Our starting design is a nanobody of 124 residues, modelled against a largely helical patch of an EthD domain-containing protein from Rhodococcus. The structures and effects on binding are all a computer model's presumably reasonable guesses, and none is measured.

Here is the target: MVKVVALINARADISKKEFSDHWRNVHHDLVWELPGLLRYVQNHALEHTRDWPFDGMAELWFESNKAVSLAFSSPESEPMRADEKNFIGSMNWFLVEEVERRRPNPPFPATRGPR

And here is the starting binder: EVQVVESGGGLVQPGGSLRLSCAASGFSPTYRIGLMAWYRQAPGNQHERVAIIARSGVAVYRDSVKGRFTISRDNAKNTGYLQMNSLKSEDTAVYYCATYLRSRIRPGERYVYWGQGTQVTVSS

Structure prediction before any mutation:
Amino acid sequence: MVKVVALINARADISKKEFSDHWRNVHHDLVWELPGLLRYVQNHALEHTRDWPFDGMAELWFESNKAVSLAFSSPESEPMRADEKNFIGSMNWFLVEEVERRRPNPPFPATRGPR
Amino acid sequence: EVQVVESGGGLVQPGGSLRLSCAASGFSPTYRIGLMAWYRQAPGNQHERVAIIARSGVAVYRDSVKGRFTISRDNAKNTGYLQMNSLKSEDTAVYYCATYLRSRIRPGERYVYWGQGTQVTVSS
Repeated sequence: MVKVVALINARADISKKEFSDHWRNVHHDLVWELPGLLRYVQNHALEHTRDWPFDGMAELWFESNKAVSLAFSSPESEPMRADEKNFIGSMNWFLVEEVERRRPNPPFPATRGPR
Repeated sequence: EVQVVESGGGLVQPGGSLRLSCAASGFSPTYRIGLMAWYRQAPGNQHERVAIIARSGVAVYRDSVKGRFTISRDNAKNTGYLQMNSLKSEDTAVYYCATYLRSRIRPGERYVYWGQGTQVTVSS
């Protein structure tokens, strides 16, 4: 299993609200047309006093590196790519392998439960 | 049974117009049509995509047809259209509709169905 991570910024000529609304309500359905897409998550930057380096981050899961290549070279990707121009000003992406870390078992017995 | 049926082809003079239709039916309500596309193939050539349209109406065209052809769809009728204006002899081909079914309940499950084709001939 591989994941595409896409770091995106809004076009300079639209507001962050316009960027977020278009991504949520319009672009989402176009992404699901990609062949082999197993899971899709949008991460919208929260409003904050700090200047964030990105307005959002998309995560797309595929079975393999080959599946990614087939998806993004497919005819199904073309309407999605055309729509990116409507709200995305810049995008940088890379492939990742997830390594999930779980809290180890506690070294001590659990506290007594309620009675 | 899933059926995809093209119509609206014919013989037309250069500069003329045709409107192709593509009707899809016979699929379970657990599916919906995602993308619709028109392809064409002239004798002796490989097939080529002419246009593709998403449910939202976002469309992408082959450069050679931009400004002359318009792809559209009626999602309620599961029907796609190709309005072909300012036709040229090089547009002569069999035109095929491709419909992309997507499962409503199983993410990533999809199928592509093709129609039988409709002939477009542009000749003086």

Numbering runs sequentially along each chain and follows no antibody scheme. The binder's R32 in CDR1 forms a salt bridge with target D29. In CDR3, R102 pairs with target D29 and E33, R110 pairs with E33, and both also hydrogen bond to the target's backbone.

Nearby, binder L35 rests against target E33 and E76, and binder Y100 against E76. The CDR2 residues I52, A54, V58 and V60 together cover target L30, E78, P79 and D83, while framework R49 touches target P75 and forms a salt bridge with E78.

## Mutant 1: positions 102 and 110

It is through R to Y at position 102 and R to Q at position 110 that we first modify the binder, and its predicted affinity falls sharply. The model cannot place this mutant reliably. Removing two positive charges that face target D29 and E33 is a plausible cause. The starting design remains the parent sequence, the best so far and the one we build on.

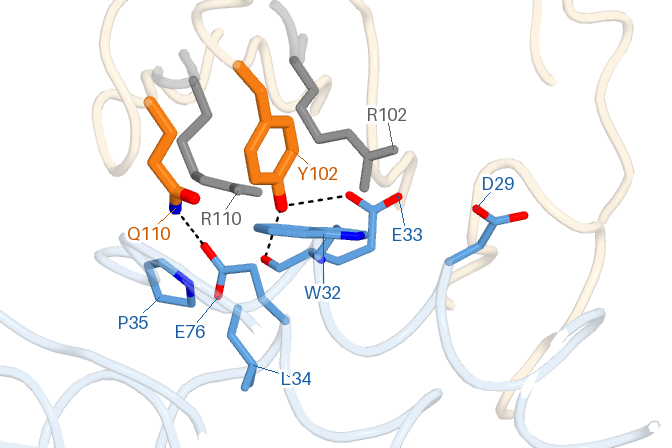
R to Y at position 102 and R to Q at position 110, with old side chains in gray, new ones in orange, and target residues including D29, E33 and P35 in blue. These views use one predicted model apiece and draw its polar contacts as dashes; the discussion ignores those that don't recur across predictions.

## Mutant 2: positions 102 and 110

Introducing R to M at position 102 with R to Q at position 110 greatly decreases predicted affinity. Again no trustworthy pose emerges. Methionine is long and flexible like arginine, but its side chain supplies neither a charge nor a hydrogen bond donor.

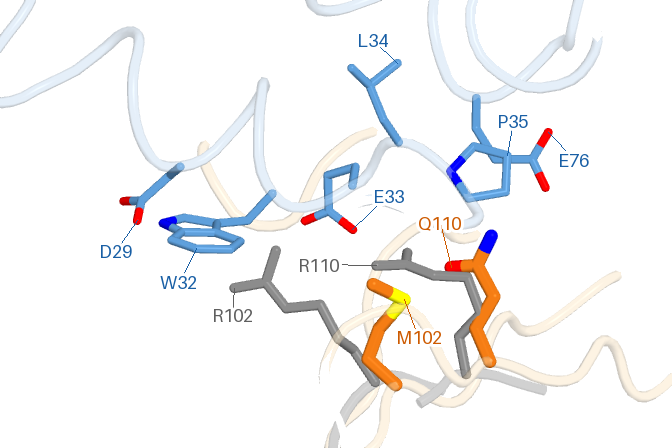
R to M at position 102 and R to Q at position 110, near target D29, E33 and P35.

## Mutant 3: positions 110 and 111

If we make R to Q at position 110 and Y to K at position 111, binding is predicted to be better. Binder Q110 gives up arginine's bonds to target W32, E33 and L34, stays against P35 and hydrogen bonds to E76. The binder's R32 moves from target D29 to E33, and its R102 leaves D29 and gains the backbone of W32.

Perhaps these arginines now have more room around target E33. Binder K111 makes no lasting contact, though its charge might suit this acidic surface. Both mutations enter the parent sequence.

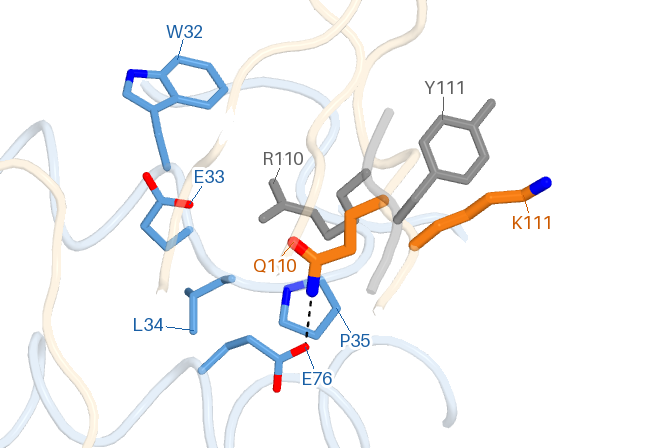
R to Q at position 110 and Y to K at position 111, with target E33, P35 and E76.

## Mutant 4: positions 32 and 35

Within CDR1, R to H at position 32 with L to F at position 35 strongly disfavors binding in the model. The mutant has no dependable placement. A mostly neutral histidine probably cannot keep the salt bridge to target E33, and phenylalanine may be too bulky beside E33 and E76.

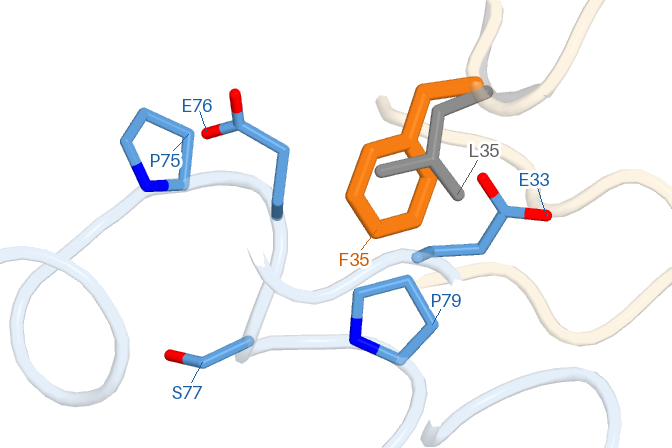
L to F at position 35, laid onto the parent's pose beside target E33, E76 and P79.

## Mutant 5: positions 34 and 35

Against the target, the mutant with G to Y at position 34 and L to N at position 35 is predicted to perform far worse than the parent sequence. Its pose is uncertain, so we reason from the old contacts. A large ring replaces a glycine that just grazes target E33, and a polar amide replaces the leucine lying against E33 and E76. Either could spoil the fit.

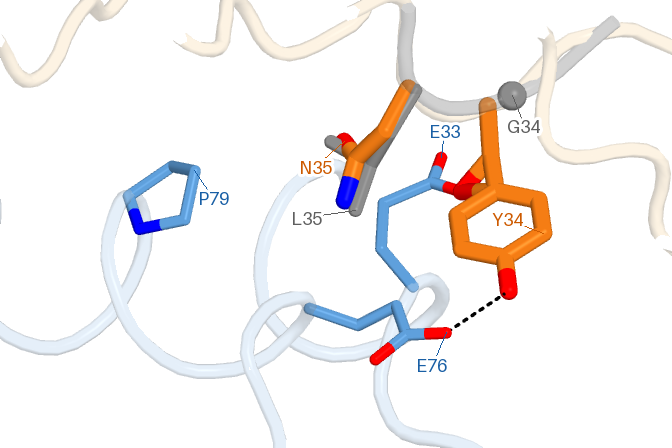
G to Y at position 34 and L to N at position 35, with target E33, E76 and P79.

## Mutant 6: positions 102 and 110

We modify the binder through R to Y at position 102 and Q to A at position 110, and its computed affinity drops steeply. No convincing complex forms in the model. In the parent sequence, R102 hydrogen bonds to the backbone of target W32, E33 and L34, an arrangement that a tyrosine hydroxyl is unlikely to reproduce. Alanine also lacks the amide that reaches target E76.

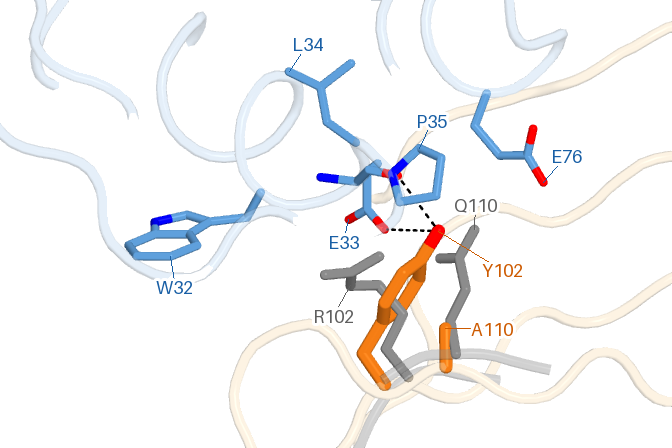
R to Y at position 102 and Q to A at position 110, beside target W32 through P35 and E76.

## Mutant 7: positions 52 and 100

Introducing I to V at position 52 and Y to T at position 100 decreases the expected affinity. Binder V52 keeps target P79 but loses P75, and binder T100 only brushes target E33 and E76, where tyrosine lies against E76. Both side chains shrink, and small adjustments by binder R49 and V60 apparently fail to make up the lost packing.

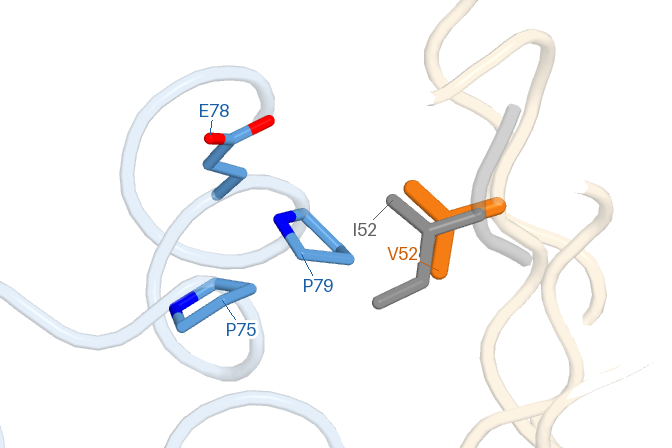
I to V at position 52, with target P75, E78 and P79.

## Mutant 8: positions 100 and 108

If we make Y to V at position 100 and G to Y at position 108, binding is expected to be much poorer. The model settles on no clear pose. Valine removes the ring beside target E76, while the new tyrosine may disturb the close approach that lets binder G108 hydrogen bond, backbone to backbone, with target G36 and L37.

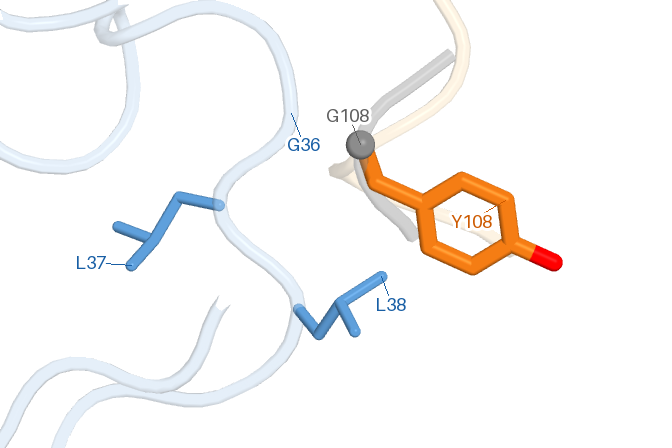
G to Y at position 108, beside target G36, L37 and L38.

## Mutant 9: positions 54 and 102

Within the binding region, A to Y at position 54 with R to T at position 102 heavily disfavors predicted binding. The placement is again unreliable. Threonine seems too short to replace arginine's bonds to the target backbone, and tyrosine may not fit where alanine skims target L30 and P79.

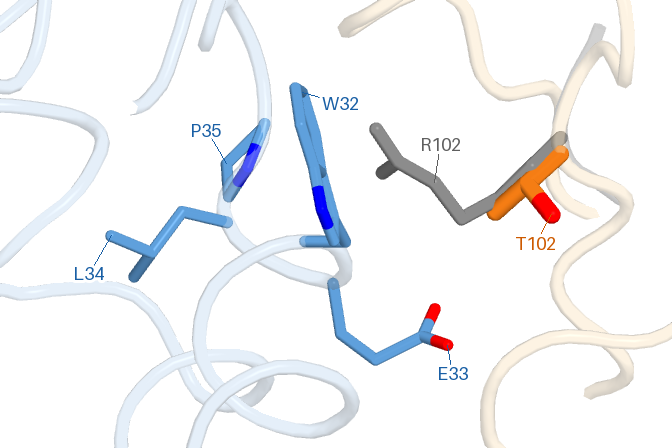
R to T at position 102, laid onto the parent's pose near target W32 through P35.

## Mutant 10: positions 35 and 100

The mutant with L to V at position 35 and Y to F at position 100 performs far better than the parent sequence in the prediction. Binder V35 still meets target E33 and E76, binder F100 covers target P75 as well as E76, and binder A54 settles against target P79.

Trimming a little bulk while keeping a hydrophobic side chain and a ring may let the surfaces sit closer, although we cannot divide the credit. We carry both mutations forward.

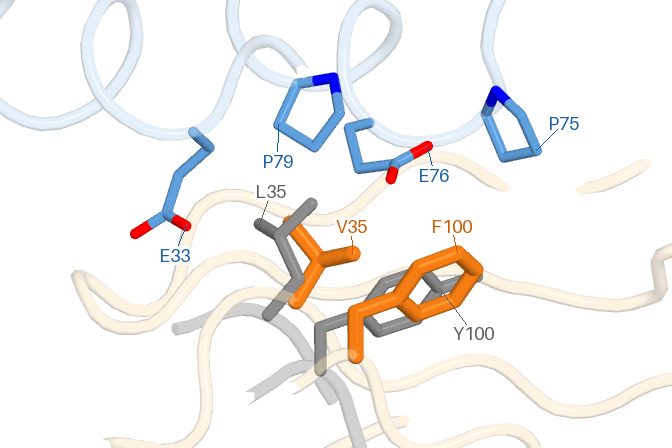
L to V at position 35 and Y to F at position 100, with target E33, P75, E76 and P79.

## Mutant 11: positions 32 and 108

It is through R to T at position 32 and G to Y at position 108 that we change this new parent sequence, and modelled affinity falls. Binder T32 loses the salt bridge to target E33, and binder Y108 trades the backbone bonds with target G36 and L37 for contact with L38. That looks like a poor exchange, even with a new backbone hydrogen bond from binder R55 to target E33.

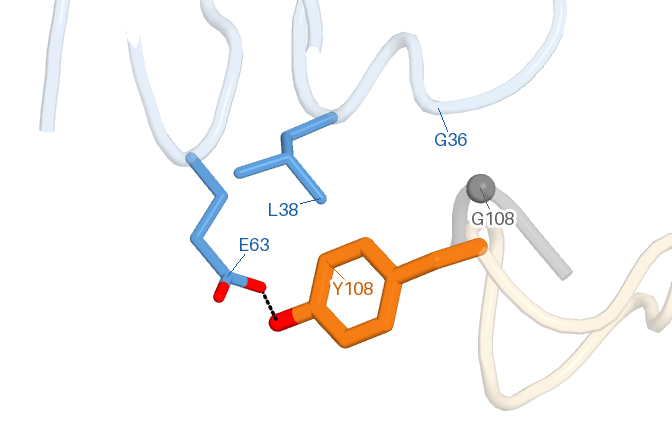
G to Y at position 108, with the parent laid onto the new pose near target G36, L38 and E63.

## Mutant 12: positions 56 and 100

Introducing S to R at position 56 and F to D at position 100 lowers predicted affinity. Where serine hardly reaches target L30, binder R56 bonds to the backbone of target N25, touches V26 and pairs with D29. But binder D100 replaces a ring with a negative charge near target E33 and E76, and hydrogen bonds from binder G108 and Q110 to target G36 and E33 disappear. Repulsion and lost packing probably outweigh whatever the arginine offers.

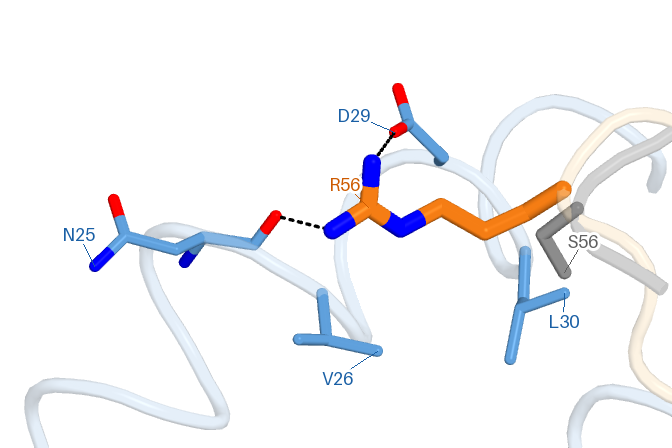
S to R at position 56, with target N25, V26, D29 and L30.

## Mutant 13: positions 52 and 102

If we make I to L at position 52 and R to Y at position 102, binding is predicted to be far poorer. There is no reliable pose to inspect. Leucine may fit target P75 and P79 differently, but suspicion falls mainly on losing binder R102, as in several earlier steep drops.

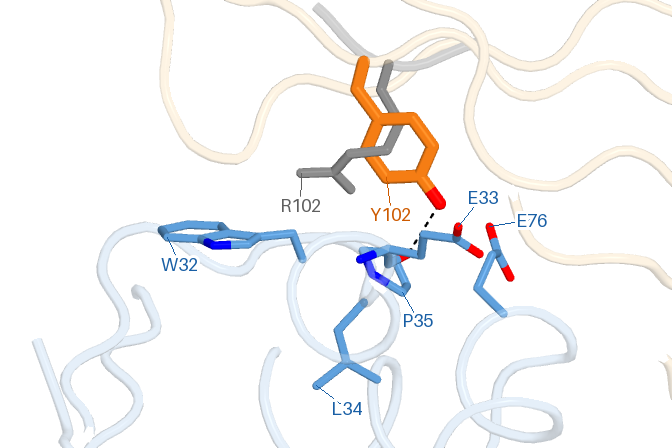
R to Y at position 102, near target W32 through P35 and E76.

## Mutant 14: positions 100 and 110

Within CDR3, F to Y at position 100 with Q to A at position 110 favors binding in the model. The restored tyrosine keeps contact with target P75 and E76. Binder A110 stays against target P35 but loses glutamine's hydrogen bond, which in this parent goes to the backbone of target E33. Binder R102 also loses its salt bridge to E33. These contacts do not explain the gain. Both mutations join the parent sequence.

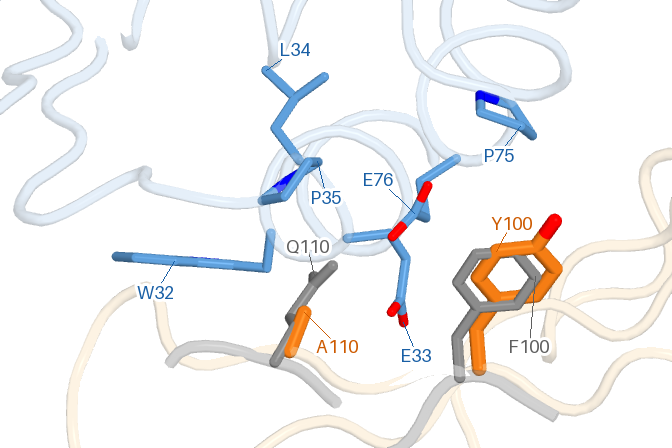
F to Y at position 100 and Q to A at position 110, with target E33, P35, P75 and E76.

## Mutant 15: positions 32 and 108

The mutant with R to H at position 32 and G to L at position 108 is computed to perform worse than the parent sequence. Binder H32 loses the salt bridge to target E33, and binder L108 leaves the backbone of target G36 and L37 to lie against A67 and L70.

The whole binder shifts. Its R49 and I52 let go of target P75, while its R55 and S56 gain backbone hydrogen bonds to target E33, apparently without making up the loss.

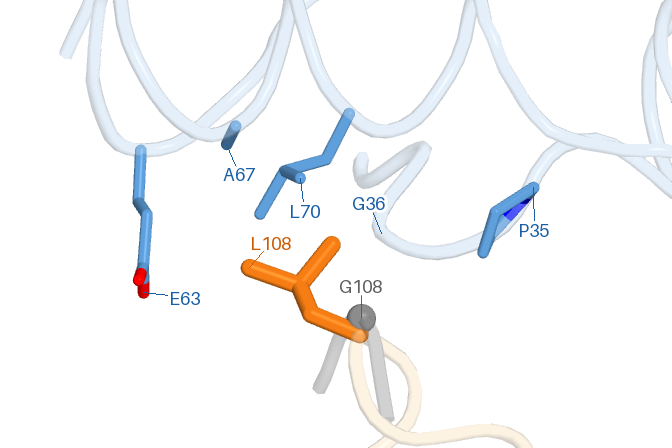
G to L at position 108, with the parent laid onto the new pose near target G36, A67 and L70.

## Mutant 16: positions 34 and 102

We modify the binder through G to R at position 34 and R to Y at position 102, and its predicted affinity falls a long way. Binder R34 reaches the backbone of target E33, but binder Y102 holds no stable contact. The binder's R32 and V35 also lose target E33, and its V60 loses E78. An arginine at this other position does not appear to stand in for R102.

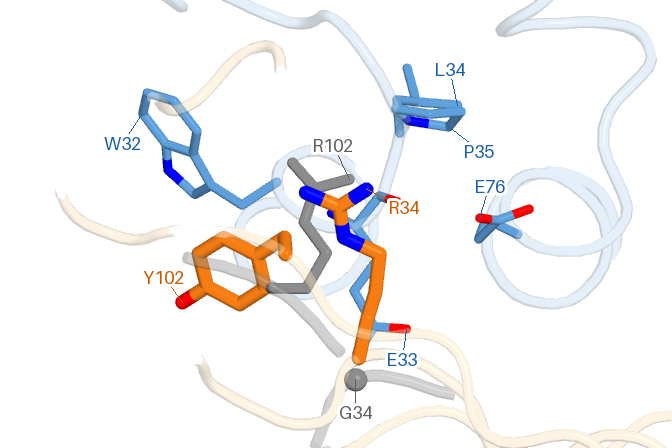
G to R at position 34 and R to Y at position 102, near target W32 through P35 and E76.

## What the predictions favor

The best design overall is mutant 14, predicted to bind far better than the start and modelled with a confident interface. It carries L to V at position 35, R to A at position 110 and Y to K at position 111.

Here is its sequence: EVQVVESGGGLVQPGGSLRLSCAASGFSPTYRIGVMAWYRQAPGNQHERVAIIARSGVAVYRDSVKGRFTISRDNAKNTGYLQMNSLKSEDTAVYYCATYLRSRIRPGEAKVYWGQGTQVTVSS

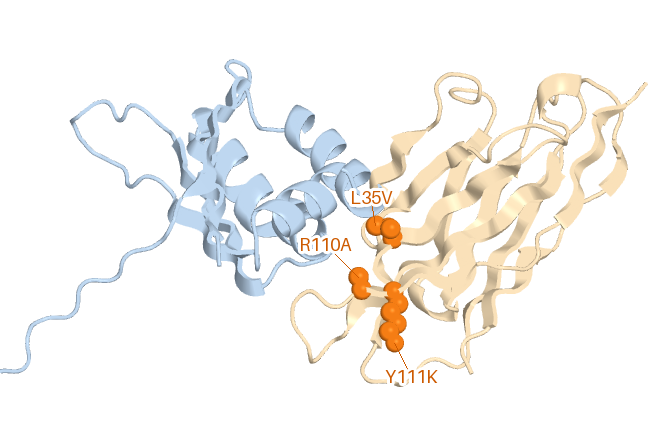
The final complex, with the target in pale blue, the binder in pale orange and the side chains that differ from the start as orange spheres.

Around target W32 through L37, the predictions favor a binder that hydrogen bonds to exposed backbone. Binder R102 is the clearest case: every mutant replacing it fares far worse, although each carries a second mutation. They also favor G108 for backbone pairing and R32 for a salt bridge to target E33, though neither is tested alone. Position 110 needs no charge, and alanine suffices against target P35. Binder K111 comes along with no established role.

Around target P75 through P79, the predictions favor close, mostly hydrophobic packing, with a compact valine at binder position 35, isoleucine at 52 and an aromatic ring, Y or F, at 100. Binder A54, V58 and V60 extend that surface, and R49 pairs with target E78.

Since all the mutations come in pairs, the things to avoid are inferences too: giving up the binder's arginines at 102 or 32, adding bulk at 34 or 108, putting a large or polar residue at 35, and replacing the ring at 100 with something small or acidic.